# Shaping a nanobody against a C2 domain-containing protein

The target, from a *Selaginella moellendorffii* C2 domain-containing protein: MVKGALEVHLRGATGIKNTDFLKKCDPYAILTCWRQSFQSTTAKRQGSNPIWNQKFLFVVEDGVSELFIKLYDEDRFTGDDFIGSAKVPLNRVLSELDHPLASYNVIRPSGKVKGEVMVALKFTPKVRRHYRGSHSF

The starting binder, a nanobody: QVQLQESGGGLVQAGGSLRLSCAASGSSFSNYRVGWYRQAPGKEREFVAAIRANGNAGYRDSVKGRFTISRDNAKNTVYLQMNSLKPEDTAVYYCAARDDYSDDDRIYWGQGTQVTVSS

Predicted structure:
Amino acid sequence: MVKGALEVHLRGATGIKNTDFLKKCDPYAILTCWRQSFQSTTAKRQGSNPIWNQKFLFVVEDGVSELFIKLYDEDRFTGDDFIGSAKVPLNRVLSELDHPLASYNVIRPSGKVKGEVMVALKFTPKVRRHYRGSHSF
Amino acid sequence: QVQLQESGGGLVQAGGSLRLSCAASGSSFSNYRVGWYRQAPGKEREFVAAIRANGNAGYRDSVKGRFTISRDNAKNTVYLQMNSLKPEDTAVYYCAARDDYSDDDRIYWGQGTQVTVSS
């Protein structure tokens, strides 16, 4: 059952791992909410502090409570490198409708924190047609 | 804590072959990404080939089909087989390694081995 639309503004990240030996890496993000996934543009040669300034629109269904963000370094030679992931709780934005820009820890495969991703959220509830007419049955 | 030593360089005629070795000491190489880089006089150091800890390999476009990177974790060694060598392949070849799985960003470099391809 659809609860509404979630707008995710992916601003950028700071202090994430640089996976390239000689130059700044090329980070991109994959954002997943339940069954929907979107990929950001690649922040070519922006290294540990990429800026995306992209917005993504998700359909939110009942029971959905988290947005997952996975960061990768694009590498056409040896395959993309996983940088880390962040979990963005949705409870507040689902009730308050607007969550200002905030930072979320990026977790490395080791479990340690390395960097953060910056995201703002807006939720627009779907008005469901229910029988609110002047005569109920 | 990883020390790298390249070997196998030398002088070869165009069209010839060489096999470079990058041997690690001090600890196991198996979790490391290893790459080969080269630097010709007056030029910047450039990527040649790399192999991930999981075995995935990648190559600079100009060496694809001529060069093959491989690893032997039992010998703690990574190889670069260079076939159909051209004068433009002349450079000092360096190996470099970084842990694929840890938070350690340290890059270990070898001292380099000279490859000279005569025309």
């Amino acid at each position: 059952m659809v609860k509404g639309a979630l707008e995710v503004h992916l601003r950028g990240a700071t202090g994430i791992k640089n996976t390239d030996f000689l130059k700044k890496c090329d980070p991109y993000a994959i954002l997943t909410c339940w069954r929907q996934s979107f990929q950001s543009t690649t922040a070519k040669r922006q290294g540990s502090n990429p800026i995306w300034n992209q917005k993504f629109l998700f359909v939110v269904e009942d029971g959905v409570s988290e947005l997952f963000i996975k960061l990768y370094d694009e590498d056409r030679f040896t395959g993309d490198d996983f940088i880390g992931s962040a979990k963005v709780p949705l409870n507040r934005v689902l009730s308050e409708l607007d969550h200002p820009l905030a930072s979320y820890n990026v977790i490395r495969p080791s479990g340690k924190v390395k960097g953060e991703v910056m995201v703002a959220l807006k939720f627009t509830p779907k008005v469901r047609r229910h029988y609110r007419g002047s005569h109920s049955f | 804590q990883v020390q790298l030593q390249e070997s196998g360089g030398g002088l070869v005629q165009a069209g010839g072959s060489l096999r470079l070795s990058c041997a690690a000491s001090g600890s196991s190489f198996s979790n490391y990404r290893v790459g080969w880089y080269r630097q010709a006089p007056g030029k910047e150091r450039e990527f040649v080939a790399a192999i991930r800890a999981n075995g995935n390999a990648g190559y600079r476009d100009s060496v694809k089909g001529r060069f093959t990177i491989s690893r032997d974790n039992a010998k703690n060694t990574v190889y670069l087989q260079m076939n159909s060598l051209k004068p433009e392949d002349t450079a000092v070849y360096y190996c470099a390694a970084r842990d694929d799985y840890s938070d350690d960003d340290r890059i270990y470099w070898g001292q380099g081995t000279q490859v000279t391809v005569s025309s």

The site consists mostly of loops. The target's K17 to L22 stretch offers exposed backbone and the hydrophobic F21 and L22. Its D75 to D81 stretch is acidic, with F77 in the middle, while R108 to K114 is rich in positive charge. The binder meets these with its three CDR loops and several framework aromatics. Numbering runs sequentially along each chain and follows no antibody scheme.

None of these binders has been made or tested, so every structure and binding effect here is a prediction.

## CDR3 and its surroundings

If you try D103N in the binder's CDR3, what do you expect for binding? The prediction is an improvement. The aspartate forms a salt bridge with the target's R108. Asparagine gives that up, hydrogen bonds to the backbone of the target's V113 and rests against K114. Nearby, the binder's R98 gains a hydrogen bond to the target's N18, and the binder's D99 backbone gains one to K17. A neutral amide may let the whole loop settle better. This candidate becomes the working design.

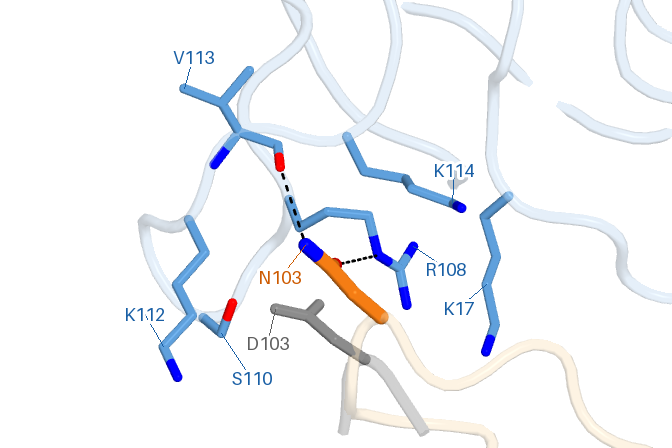
D103N, with the old side chain in gray, the new one in orange, and target residues including R108, V113 and K114 in blue. Here and below, any dashes link polar atoms that lie close in one sampled model; some don't hold up in repeat predictions, and the text doesn't count them.

Does R98F, also in CDR3, retain, exceed or fall short of the working design's binding? It is predicted to fall short. Arginine hydrogen bonds to the target's N18 side chain and to the backbone of N18 and D20. Phenylalanine lies against K17, T19 and F21 but cannot donate those bonds, which probably explains the loss.

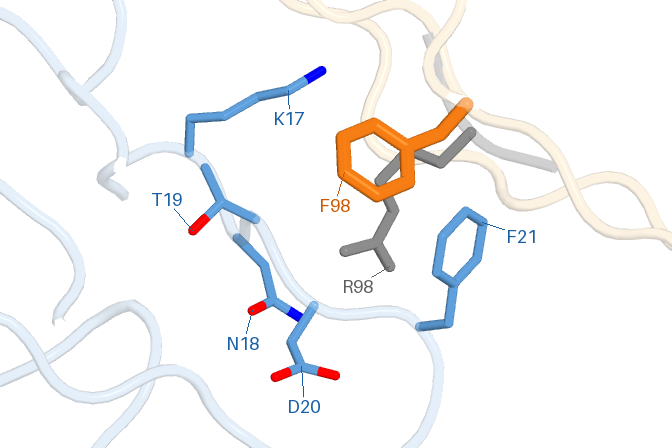
R98F beside the target's K17 to F21.

What is your verdict on Y59W in CDR2 together with A96F in CDR3: a help, a hindrance or neither? A large hindrance, by the prediction, and no reliable bound arrangement emerges. Beforehand, the binder's Y59 only grazes the target's F77, while its A96 sits against the target's F21. A ring replacing that small methyl could crowd F21, but we cannot separate the two mutations.

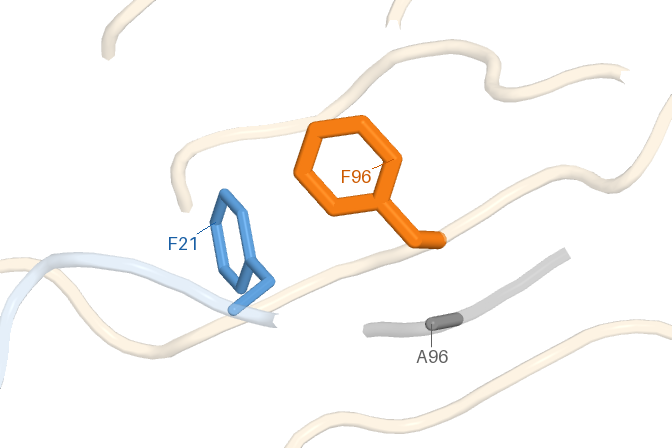
A96F with the target's F21.

Is the binder worse after R98Y? Yes, it is predicted to bind worse. Tyrosine touches the target's K17, N18, T19 and F21 and keeps a hydrogen bond to the N18 backbone, but arginine's bonds to the D20 backbone and N18 side chain are gone. With both aromatics falling behind, this position appears to prefer a flexible hydrogen bond donor to a ring.

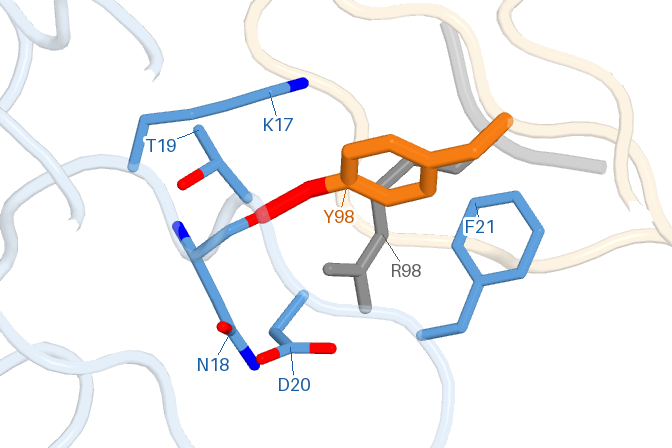
R98Y beside the target's K17 to F21.

What would you anticipate from pairing N103D with I107L in CDR3? A decline in modelled binding. The restored aspartate recovers its salt bridge with the target's R108 and leaves V113 and K114, while leucine touches the target's F21 as isoleucine does. Our first candidate suggests that the reversal alone could account for this, so leucine's effect remains unknown.

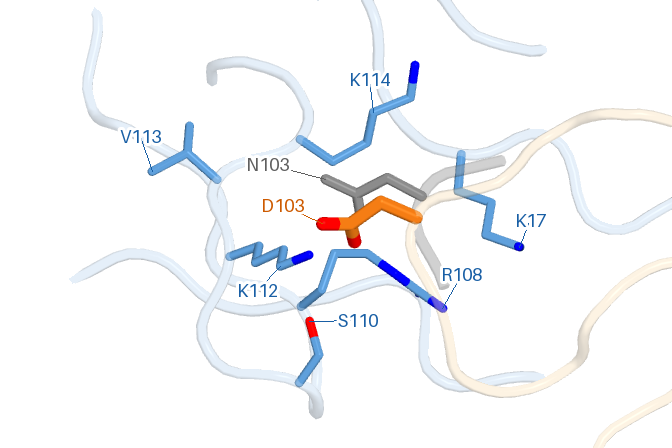
N103D among target residues including R108, V113 and K114.

Does the CDR3 mutation D99W match, beat or trail the working design? It trails far behind in predicted binding, and the complex cannot be placed with confidence. D99 contacts the target's K17 through its backbone, which tryptophan also has, so that contact does not explain the result. Perhaps the bulky ring disturbs the shape of the loop.

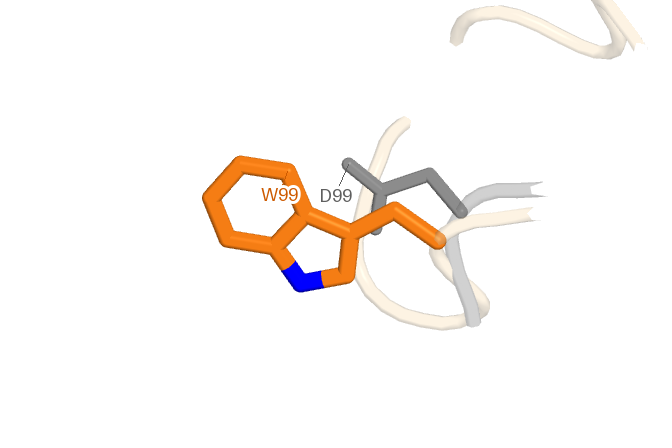
D99W, with no target residue near enough to be drawn.

## CDR2 and the far side of CDR3

Would you call G58M, in CDR2, helpful, harmful or neither? Harmful, according to the prediction. Glycine only brushes the target's F77 and T78. Methionine makes fuller contact with T78, while the binder's R98 loses its bond to the target's N18 side chain. These contacts give no clear cause, though glycine may allow a backbone shape that methionine does not.

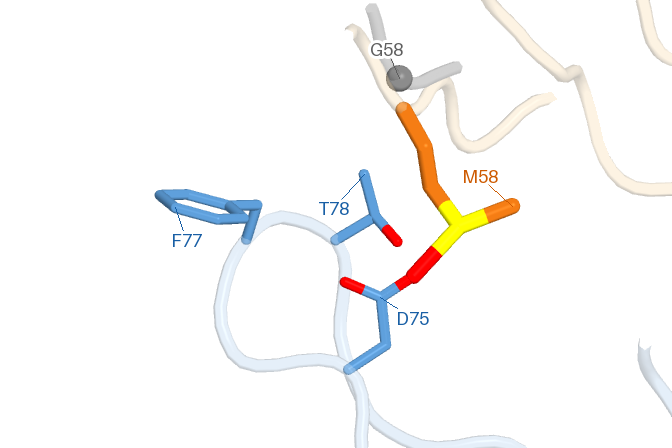
G58M near the target's D75, F77 and T78.

Does I107P, late in CDR3, leave us with a worse binder? No, predicted binding is about the same. Proline keeps the contact with the target's F21, suggesting some tolerance for different nonpolar shapes. The bond from the binder's R98 to the target's N18 side chain disappears here too, so its loss does not always mean a decline. The working design keeps isoleucine.

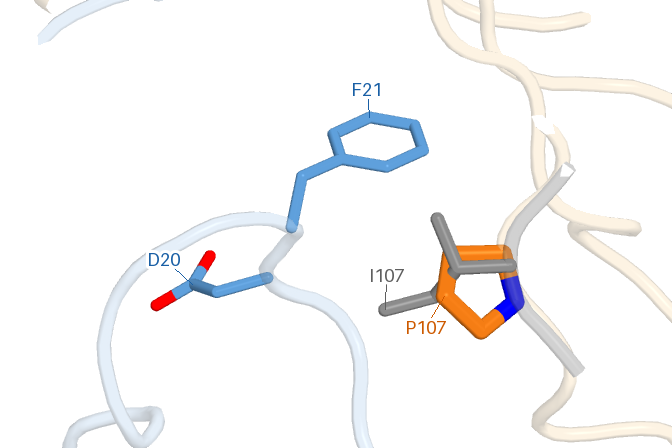
I107P beside the target's D20 and F21.

Suppose we lengthen the amide with N103Q: what happens? Predicted binding declines. Glutamine keeps the contacts with the target's V113 and K114, touches R108 and K112, and bonds to the K112 backbone. Elsewhere, however, the binder's R98 loses contacts with the target's N18, and its Y101 loses a backbone bond to R108. The extra length may gain local contacts at the expense of the rest of the loop.

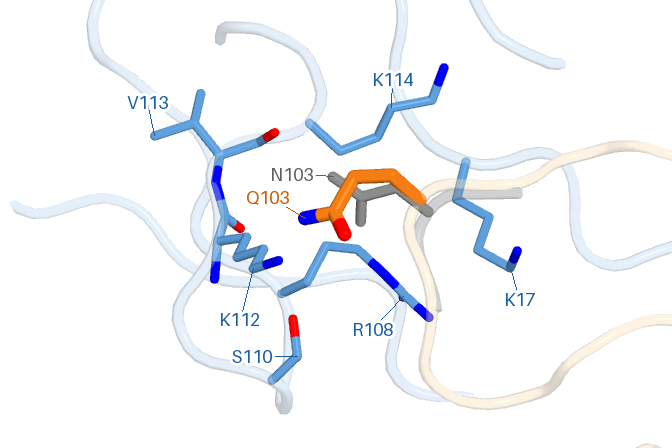
N103Q with target residues including R108, K112, V113 and K114.

Will N103E hold, surpass or fall below the working design's binding? It is computed to fall below. Glutamate forms a salt bridge with the target's R108 and a hydrogen bond to S110, but leaves V113 and K114. The bonds to the target's N18 and K17 that arrived with asparagine also go. An acid looks natural beside this basic stretch, yet the series suggests that position 103 needs to be both short and neutral.

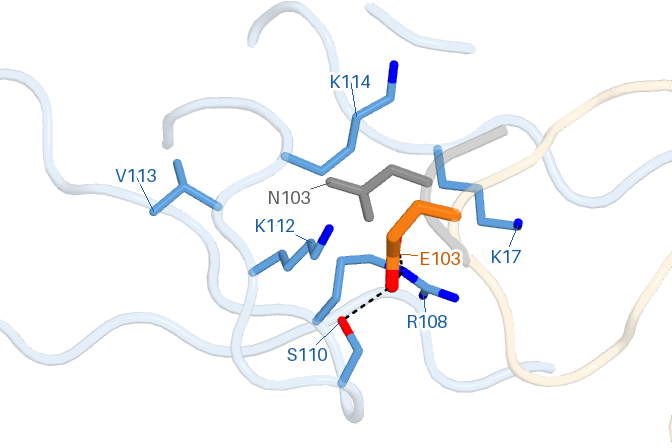
N103E with target residues including R108, S110 and K112.

## The acidic patch around the target's D81

How do you judge R33D in CDR1 combined with R98Y: help, hindrance or neither? A severe predicted hindrance, with no dependable model of the complex. The binder's R33 forms a salt bridge with the target's D81, bonds to the T19 backbone and lies against F21. Aspartate would bring a negative charge toward D81. Since R98Y alone does less damage, R33D probably adds to it, plausibly through repulsion.

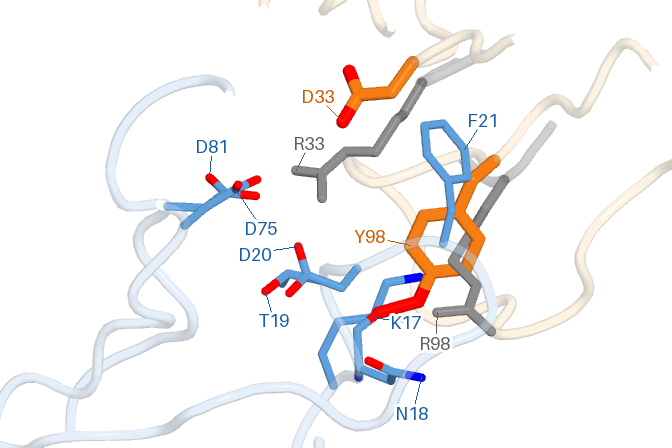
R98Y and R33D with the target's K17 to F21, D75 and D81.

Is binding worse with R33K in CDR1 and R52K in CDR2? No, it is predicted to be better. K33 gives up the bond to the target's T19 backbone but keeps F21 and now pairs with D75 as well as D81. K52 keeps the salt bridge to the target's D81 and the bond to the D80 backbone, losing the one to T78. Lysine's compact charged tip may fit this patch better, although neither mutation can be credited alone. Both enter the working design, joining N103.

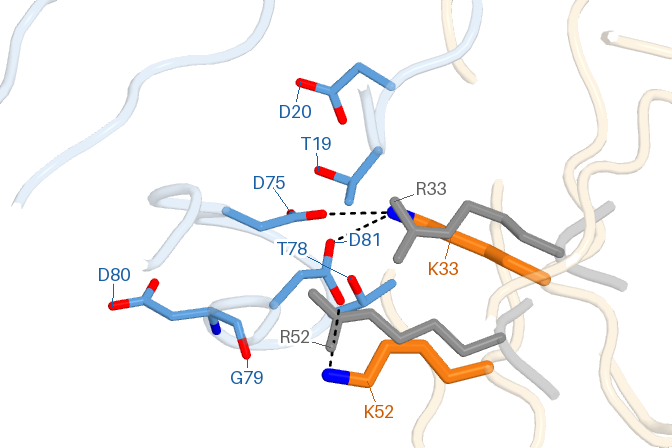
R52K and R33K with target residues including D75, T78, D80 and D81.

## CDR3 along the basic stretch

What do you expect from Y101S together with N103Q? A drop in predicted binding. Tyrosine rests on the target's S110, whereas serine scarcely reaches it. Glutamine keeps the bond to the target's V113 backbone but shifts from K114 to K112, and the binder's S102 loses its backbone bond to the target's R108. Glutamine was already unfavorable alone, so the cost of serine is uncertain.

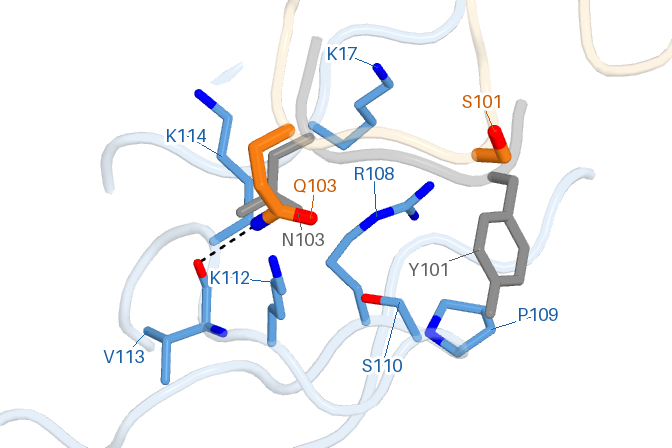
N103Q and Y101S with target residues including R108, S110, K112 and V113.

Does a candidate with S102D and I107V retain, exceed or fall short of the working design's binding? It is predicted to exceed it. Position 102 keeps its backbone bond to the target's R108, loses the one to K17 and gains a salt bridge with K112. Valine preserves the contact with the target's F21, and the binder's Y101 now touches P109 and bonds backbone to backbone with S110. The new charge pair is a tempting explanation, but valine may contribute too. Both mutations are carried forward.

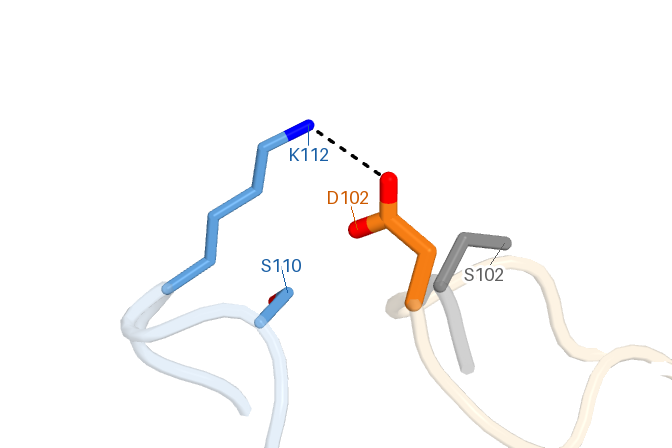
S102D beside the target's S110 and K112.

And your verdict on A96M with D100Y, both in CDR3: help, hindrance or neither? The prediction is a large hindrance. Methionine reaches the target's L22 as well as F21. Position 100 keeps its backbone bond to the target's R108, and tyrosine adds hydrogen bonds to D81 and the T19 backbone. Yet the binder's Y101 and D102 lose their backbone bonds to the target's S110 and R108. The added bulk may displace CDR3, though we cannot say which mutation is responsible.

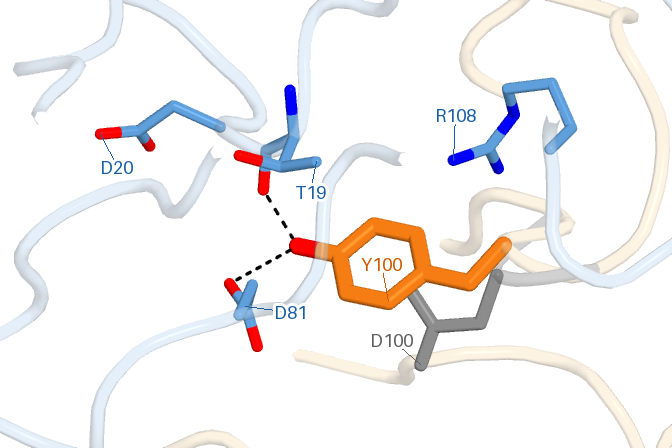
D100Y with the target's T19, D20, D81 and R108.

## The whole interface

The best design carries R33K, R52K, S102D, D103N and I107V. It is predicted to bind far better than the starting nanobody, with moderate confidence in the modelled interface.

Its sequence: QVQLQESGGGLVQAGGSLRLSCAASGSSFSNYKVGWYRQAPGKEREFVAAIKANGNAGYRDSVKGRFTISRDNAKNTVYLQMNSLKPEDTAVYYCAARDDYDNDDRVYWGQGTQVTVSS

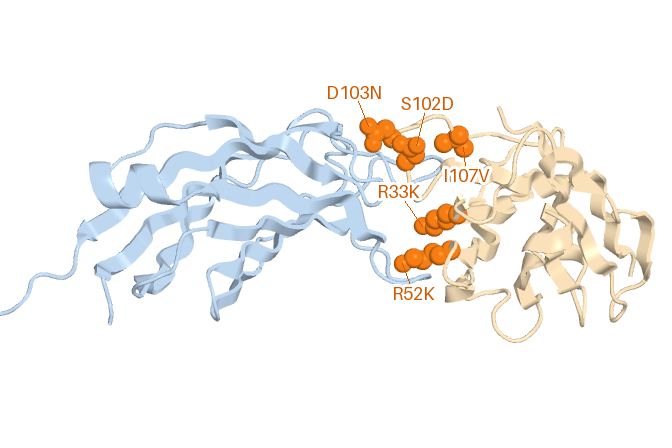
The final complex, with the target in pale blue, the binder in pale orange and the side chains that differ from the start as orange spheres.

So what does this target want? The predictions favor positive charge facing its D75 and D81, with lysines at binder positions 33 and 52 the best pair tried. They favor arginine at 98, bonding to the target's N18 and D20. Along the basic stretch, they favor a short neutral amide at 103, and the best design also sets Y101 against the target's S110 and D102 against K112.

Nonpolar contacts complete the modelled interface. The binder's Y37, A96, V107 and W109 cover the target's F21 and L22, while its F47 meets the target's F77. Position 107 appears to accept more than one nonpolar shape.

The predictions argue against aromatics at 98, tryptophan at 99, methionine at 58, and acids or a longer amide at 103. An acid at 33 and bulk at 96 or 100 are also suspect, though seen only in paired mutations. Across these candidates, an added contact seems to pay only when the rest of CDR3 stays seated.